# Fitting a nanobody to a Kingella immunity protein

On a helix of the Immunity protein 63 domain-containing protein from Kingella sits a phenylalanine where the CDR2 and CDR3 loops of a designed nanobody meet. Around it lie more aromatic rings, a few valines and some arginines. All structures and binding outcomes here are computed predictions, and none comes from an experiment.

The target: MFNFFRRPKILTFEQIRAETDRLRALIGAPDNVCPLLSSSFGDGSPFLRVVADGYIYANEERGHVYNERKTQDLDELLYWIMKDITFSMAVDYEVANRVPKTDFRRMLFAKDLELLGSLKPEWRERKQREYDAVLAQYPFNDEIGYKVA

The starting nanobody: QVQLQESGGGLVQAGGSLRLSCAASGRTFRNFPLGWFRQAPGKEREFVAAVLLGLGVTYYADSVKGRFTISRDNAKNTVFLQMNSLKPEDTAVYYCAGSQNILRGFGPEAYDYWGKGTQVTVSS

The predicted pose of the binder on its target:
């Protein structure tokens, strides 16, 4: 009976960059949208540190590190990276296609889910659950000049 | 914690202009929406405009689109509302407000941080 308790292989930064470049190409992500960074610019852009026992993905602004997350799971890391890219692309799409008197999140969420789903159906399902949770508390509202509910 | 302080309110004749400022102190982060609400006497607080700090994307209520411009100065952690072609209907207390998440939409319930407000009065 073989031993199943081996450690996950930790990829190098360059191997992760190569995979994210492949995924970016599948959705036509522009080079300037959320590039994969190996160190902080101090402006809140996310960056990736590859350490001996995993991947650390974080934001840093003006000396303050926040949203620091760690995983050994490549799929989890790729979700964190790619969801930032697809979100930025969905924001740009909504700005370019705005519909008057409509909650902007309708188009934003639909486009983000489309982009993530084209990469991996399980990533779309995960993001759908995240958006469903938001909408349960903050339903769509198409009225101009939002009012206190 | 984020603290917000408005300035630049006052009395102006219809057709005139004012520029409001909101100085943010404390930790503001990329992708936090920062914006403006207003409340006229006897009315509910309503959304005016917002900017997503990291991406610079702007949003406006239809009633002010084309007349008001929201902008930011990231170096000073400050957001501005340039109000042109002012009307008596724009008379209100204007509040700077910040949210942790643009995904919550533009209802006042989606905003966590509020300034004390600055009065804008537009005379006919």
């Amino acid at each position: 009976m073989f031993n199943f308790f081996r450690r996950p292989k930790i990829l190098t930064f360059e191997q992760i960059r190569a995979e994210t470049d492949r995924l970016r190409a599948l959705i036509g992500a522009p080079d300037n949208v959320c590039p994969l960074l190996s160190s902080s610019f101090g402006d809140g852009s996310p960056f990736l540190r590859v350490v001996a026992d995993g991947y650390i993905y974080a934001n840093e602004e003006r000396g303050h590190v926040y949203n620091e997350r760690k995983t050994q799971d490549l799929d989890e890391l790729l979700y964190w990276i790619m969801k930032d890219i697809t979100f930025s692309m969905a924001v740009d799409y909504e700005v370019a296609n705005r519909v008057p008197k409509t909650d902007f999140r309708r188009m934003l969420f639909a486009k983000d889910l489309e982009l993530l789903g084209s990469l991996k159906p399980e990533w779309r399902e995960r993001k759908q659950r995240e958006y469903d949770a938001v909408l349960a508390q903050y339903p769509f509202n198409d009225e101009i000049g939002y009012k206190v509910a | 914690q984020v603290q917000l302080q408005e300035s630049g309110g006052g009395l102006v004749q219809a057709g005139g202009s004012l520029r409001l400022s909101c100085a943010a102190s404390g930790r503001t982060f990329r992708n936090f929406p920062l914006g403006w609400f207003r409340q006229a006497p006897g009315k509910e607080r309503e959304f005016v405009a917002a900017v997503l700090l990291g991406l610079g994307v702007t949003y406006y209520a239809d009633s002010v689109k084309g007349r008001f411009t929201i902008s930011r100065d990231n170096a000073k952690n400050t957001v501005f509302l340039q109000m042109n072609s002012l009307k008596p209907e724009d008379t209100a207390v204007y509040y700077c407000a910040g949210s942790q998440n643009i995904l919550r939409g533009f209802g006042p319930e989606a905003y966590d941080y509020w300034g004390k407000g600055t009065q804008v009065t537009v005379s006919s």

Residues are numbered sequentially along each chain, without an antibody numbering scheme. That phenylalanine is the target's F104, and the binder initially meets it with Y59, I102 and F106. Each mutant is built on, and compared with, the best design so far, called the template.

## 1. F29I/Y59Q

F29I/Y59Q scores below the starting design. The binder's F29, in CDR1, rests against target Y66, while Y59, in CDR2, lies against target R98 and F104. Neither replacement holds a steady contact, and the nanobody shifts. Broad rings probably suit these flat partners, though the two losses cannot be weighed separately.

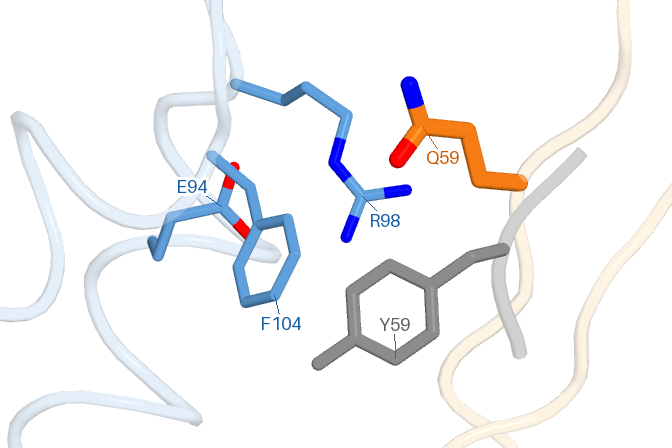
Y59Q beside target E94, R98 and F104, with the old side chain gray, the new one orange and target residues blue. These views use one predicted model apiece and draw its polar contacts as dashes; a bond that most other predictions lack is treated as absent in the text.

## 2. T28G

T28G is predicted to be deleterious. The CDR1 threonine only grazes target E61, whereas glycine forms a backbone hydrogen bond to it. However, the binder moves, losing the hydrogen bond from its R27 to target H64 and the contact of its F29 with target Y66. Glycine's flexibility may unsettle the loop.

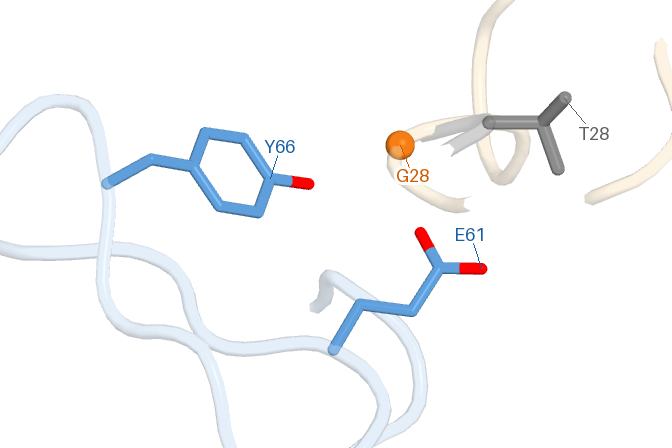
T28G with target E61 and Y66.

## 3. T28G/N31R/L103T

Computed binding goes up with T28G/N31R/L103T, which becomes the template. In CDR1, R31 reaches target Y66 as F29 lets go of it, whereas N31 had no steady partner. G28 only brushes target E61. In CDR3, T103 keeps leucine's contacts with target F87 and F109 and its backbone hydrogen bond to R105, but stops short of Y131.

Since T28G alone scores lower, the gain plausibly comes from the other mutations or from the combination.

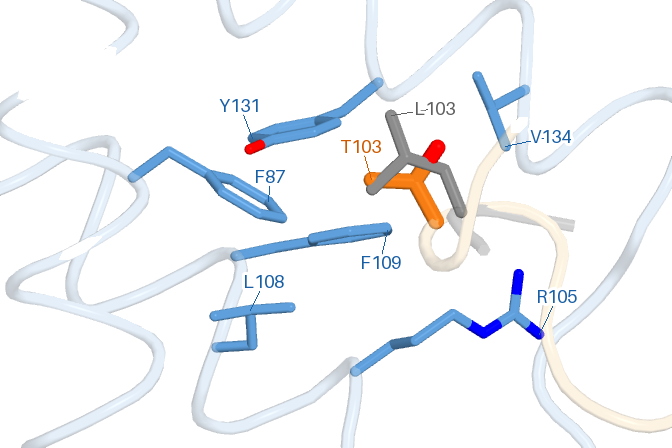
L103T among target F87, R105, F109 and Y131.

## 4. F106L/P108E

F106L/P108E is predicted to be neutral, so the template stays. In CDR3, leucine keeps phenylalanine's contact with target F104 and adds I144, suggesting that a ring is unnecessary here. Binder position 108 has no lasting contact as either proline or glutamate.

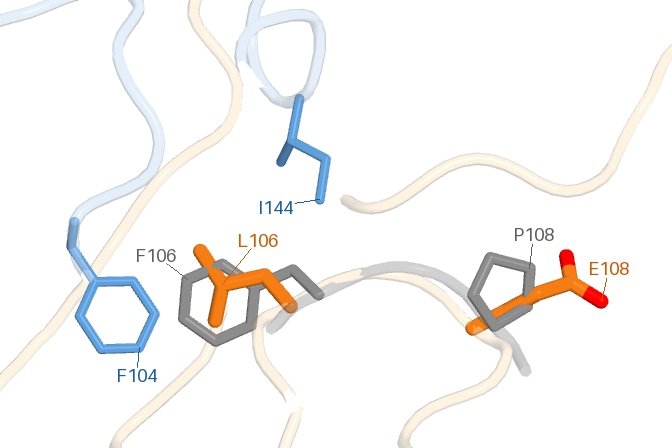
F106L/P108E with target F104 and I144.

## 5. T103K/F106Y

T103K/F106Y scores far below the template. Lysine retains threonine's contacts and reaches target Y131, but brings its positive charge close to target K127. The binder's Y106 stays on target F104 and adds hydrogen bonds to the backbone of G145 and Y146. Meanwhile, binder E109 and A110 come away from target Y138. Charge repulsion or a displaced CDR3 could outweigh the new bonds.

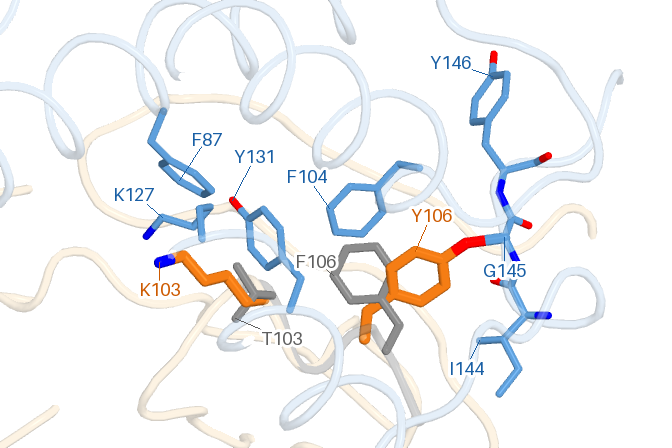
T103K/F106Y with target F104, K127, Y131, G145 and Y146.

## 6. L52N

L52N leaves computed binding about level and is not kept. Neither leucine nor asparagine at this CDR2 position engages the target steadily, which probably explains why trading a greasy side chain for a polar one matters so little.

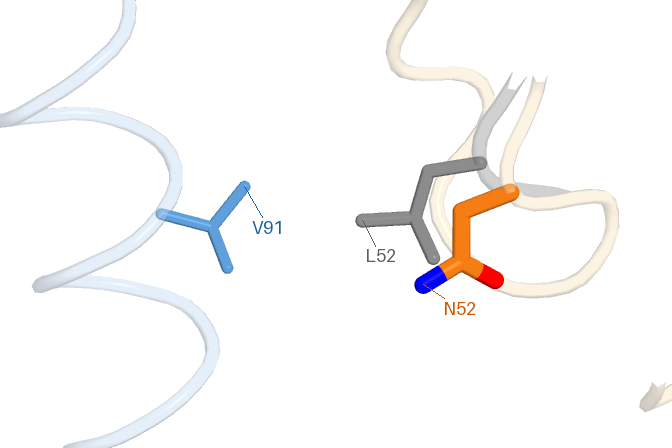
L52N near target V91.

## 7. P33V

P33V outperforms the template in silico and is carried forward. This CDR1 position has no stable target contact before or after, although nearby G28 gains a backbone hydrogen bond to target E61. Removing proline's backbone constraint may let the loop settle differently, but the contacts alone do not establish the cause.

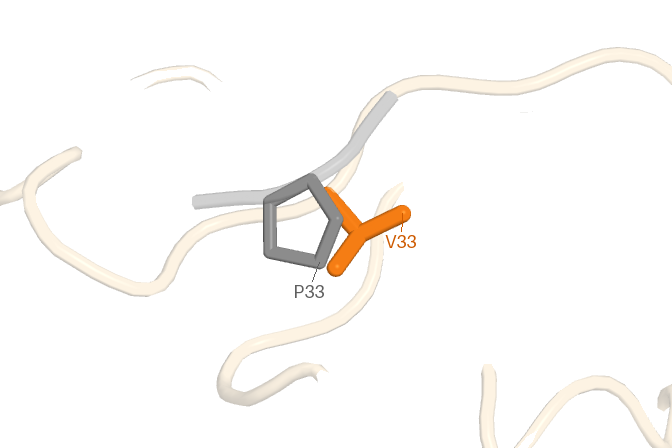
P33V, with no target residue close enough to draw.

## 8. F29E/F106L

F29E/F106L is predicted to be beneficial and gives the new template. The binder's F29 was by now offering just a backbone hydrogen bond to target E61, whereas E29 lies against target Y66. The binder's G28 also loses its bond to E61, and L106 takes over phenylalanine's place on target F104.

F106L was part of a neutral pair earlier, which hints that the glutamate matters, but neither mutation is tested alone.

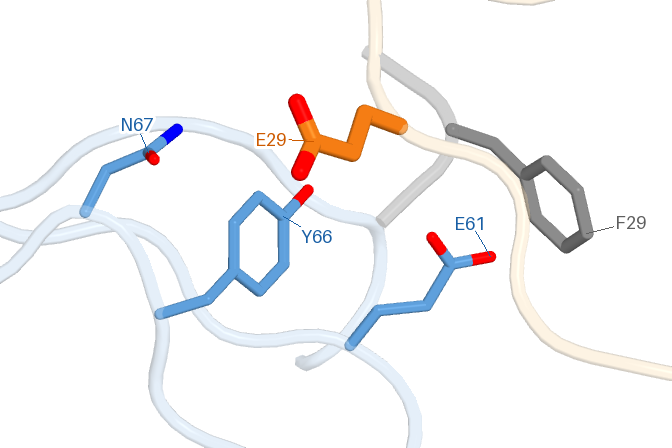
F29E beside target E61, Y66 and N67.

## 9. R104G

With R104G, computed binding goes down. The binder's R104, in CDR3, leans on target Y138 and makes a backbone hydrogen bond to target R105. Glycine merely skims these residues and V134. Arginine's long side chain probably supplies a surface for the tyrosine ring, and glycine may also loosen the backbone that forms the bond.

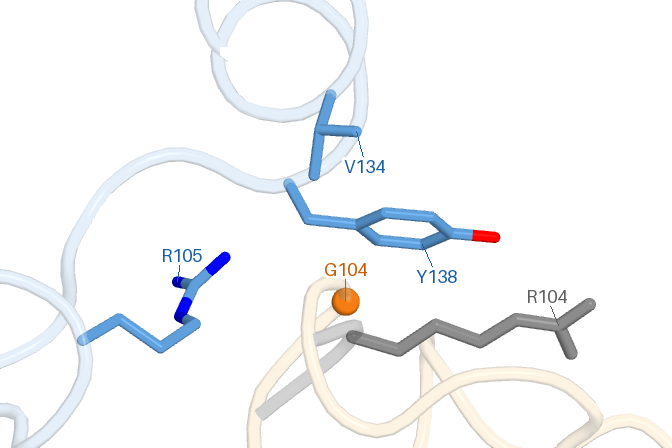
R104G with target R105, V134 and Y138.

## 10. R30N/R104D

R30N/R104D underperforms by a wide margin in silico. In the template, R30 of CDR1 touches target G44, and R104 engages target R105 and Y138. The mutant cannot be placed reliably on the target, so its contacts are unknown. Losing the packing against Y138, or so much positive charge, might contribute.

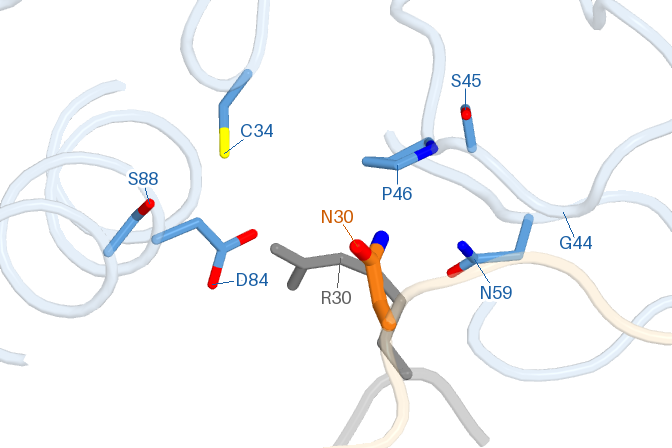
R30N with target G44, S45, P46 and D84.

## 11. L55Y/V57H/T103D

L55Y/V57H/T103D scores below the template. In CDR2, Y55 keeps target S88 but exchanges V91 for F87, while H57 retains target V91 and V95 and adds a hydrogen bond to D92. In CDR3, D103 holds on to target R105 and F109 but trades F87 for V134. A carboxylate may be costly in such nonpolar surroundings, although the bulkier CDR2 residues could share the blame.

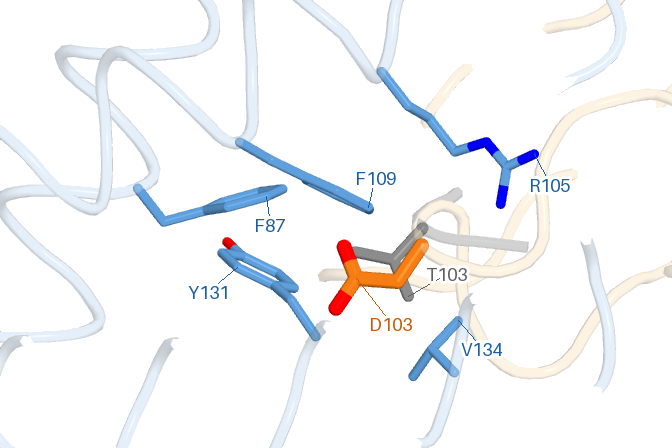
T103D among target F87, R105, F109 and V134.

## 12. I102L

I102L scores about the same as the template, and isoleucine stays. This CDR3 residue bridges target F87 and F104, whereas leucine touches only F104. Binder R31 and L52 also slip off target F87 and V91, respectively. A hydrophobic side chain against F104 may be the main requirement here.

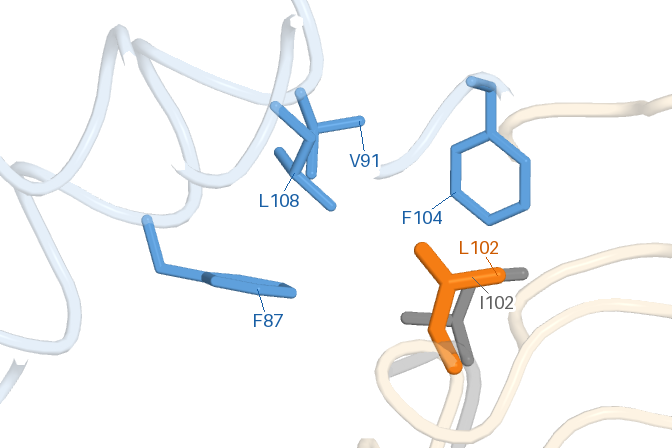
I102L with target F87, V91, F104 and L108.

## 13. T103L/L106Y

Computed binding drops sharply with T103L/L106Y. Both larger side chains keep the existing contacts and reach further: L103 to target Y131, and Y106 to target I144 and G145. Elsewhere, binder R30, L52 and I102 lose touch with target G44, V91 and F87, respectively.

Extra bulk in CDR3 may keep the rest of the binder from seating well. Both mutants carrying Y106 fall far, but both also replace T103.

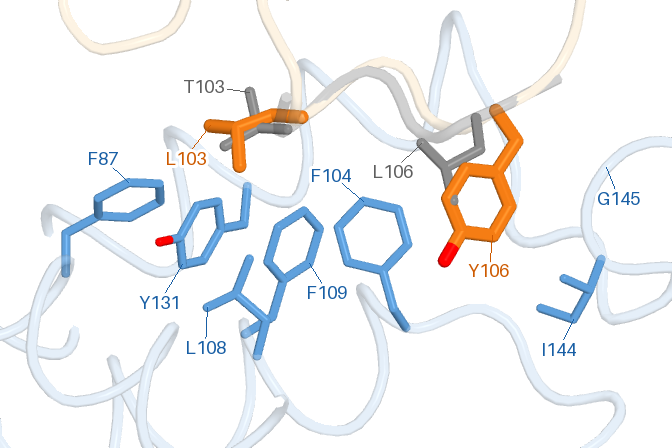
T103L/L106Y with target F87, F104, Y131, I144 and G145.

## 14. L52F/L55V/T103D

L52F/L55V/T103D is predicted to be strongly deleterious. In CDR2, F52 contacts target F104 in place of V91, and the shorter V55 loses leucine's hold on target S88 and V91. The binder's D103 again swaps target F87 for V134. The whole nanobody shifts, and its framework residue A75 loses a backbone hydrogen bond to target R62. Poorer coverage of the V91 helix may compound the cost of the aspartate.

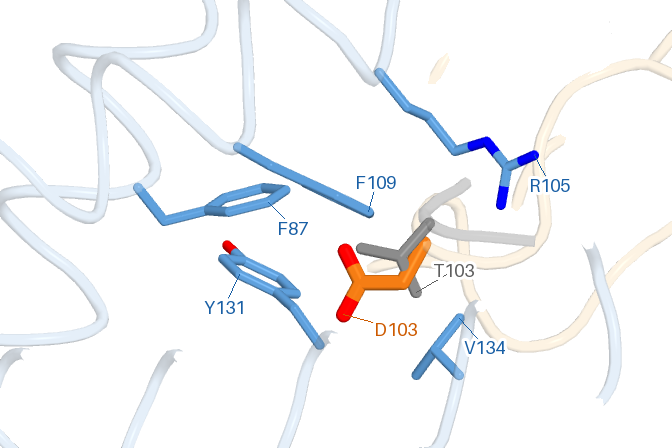
T103D beside target F87, F109, Y131 and V134.

## 15. E29F/T103L

E29F/T103L, which restores two starting residues, underperforms in silico. The binder's F29 only grazes target E61 and Y66, where glutamate had a steady contact with Y66. Its L103 again adds target Y131, while L52 comes off target V91. The result supports keeping E29 and T103 as a pair, without showing which matters more.

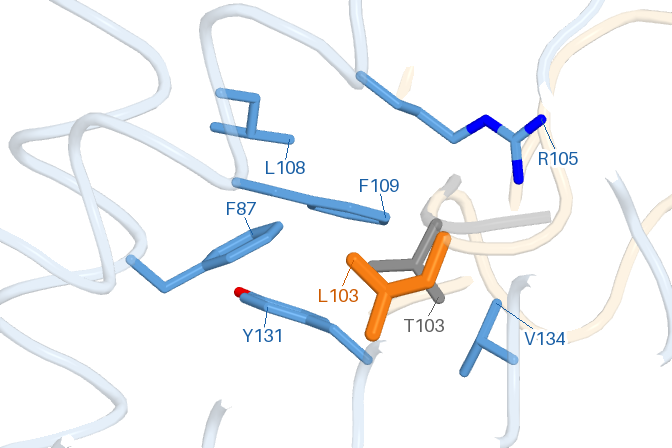
T103L among target F87, R105, F109 and Y131.

## What this target wants

The best design is mutant 8, which carries T28G/F29E/N31R/P33V/L103T/F106L. It scores far above the start, and its interface is predicted with confidence.

Its sequence: QVQLQESGGGLVQAGGSLRLSCAASGRGERRFVLGWFRQAPGKEREFVAAVLLGLGVTYYADSVKGRFTISRDNAKNTVFLQMNSLKPEDTAVYYCAGSQNITRGLGPEAYDYWGKGTQVTVSS

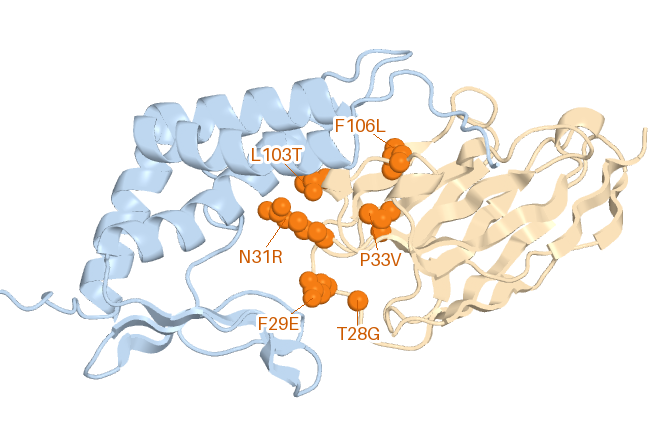
The final complex, with the target pale blue, the binder pale orange and side chains that differ from the start as orange spheres.

The predictions favor a CDR3 that covers the target's aromatic patch with moderately sized side chains. That means isoleucine or leucine at binder position 102 and leucine or phenylalanine at 106 against target F104, with threonine at 103 against target F87 and F109. Every mutant that replaces T103 scores lower, though each has other mutations too. Arginine is favored at binder position 104, where it meets target Y138 and bonds through its backbone to R105.

In CDR2, the favored pattern is aliphatic L55 and V57 on the target helix bearing V91 and V95, with the ring of Y59 against target R98 and F104. In CDR1, it is glutamate at 29 beside target Y66, arginines at 30 and 31, and valine in place of proline at 33, even though that valine has no steady target contact.

The predictions argue for avoiding charged or larger residues at binder position 103, especially together with tyrosine at 106, and glycine or aspartate at 104. They also disfavor combinations that shorten L55 or remove the ring of Y59. An added contact is no guarantee of better computed binding, so check what the other loops give up to make it.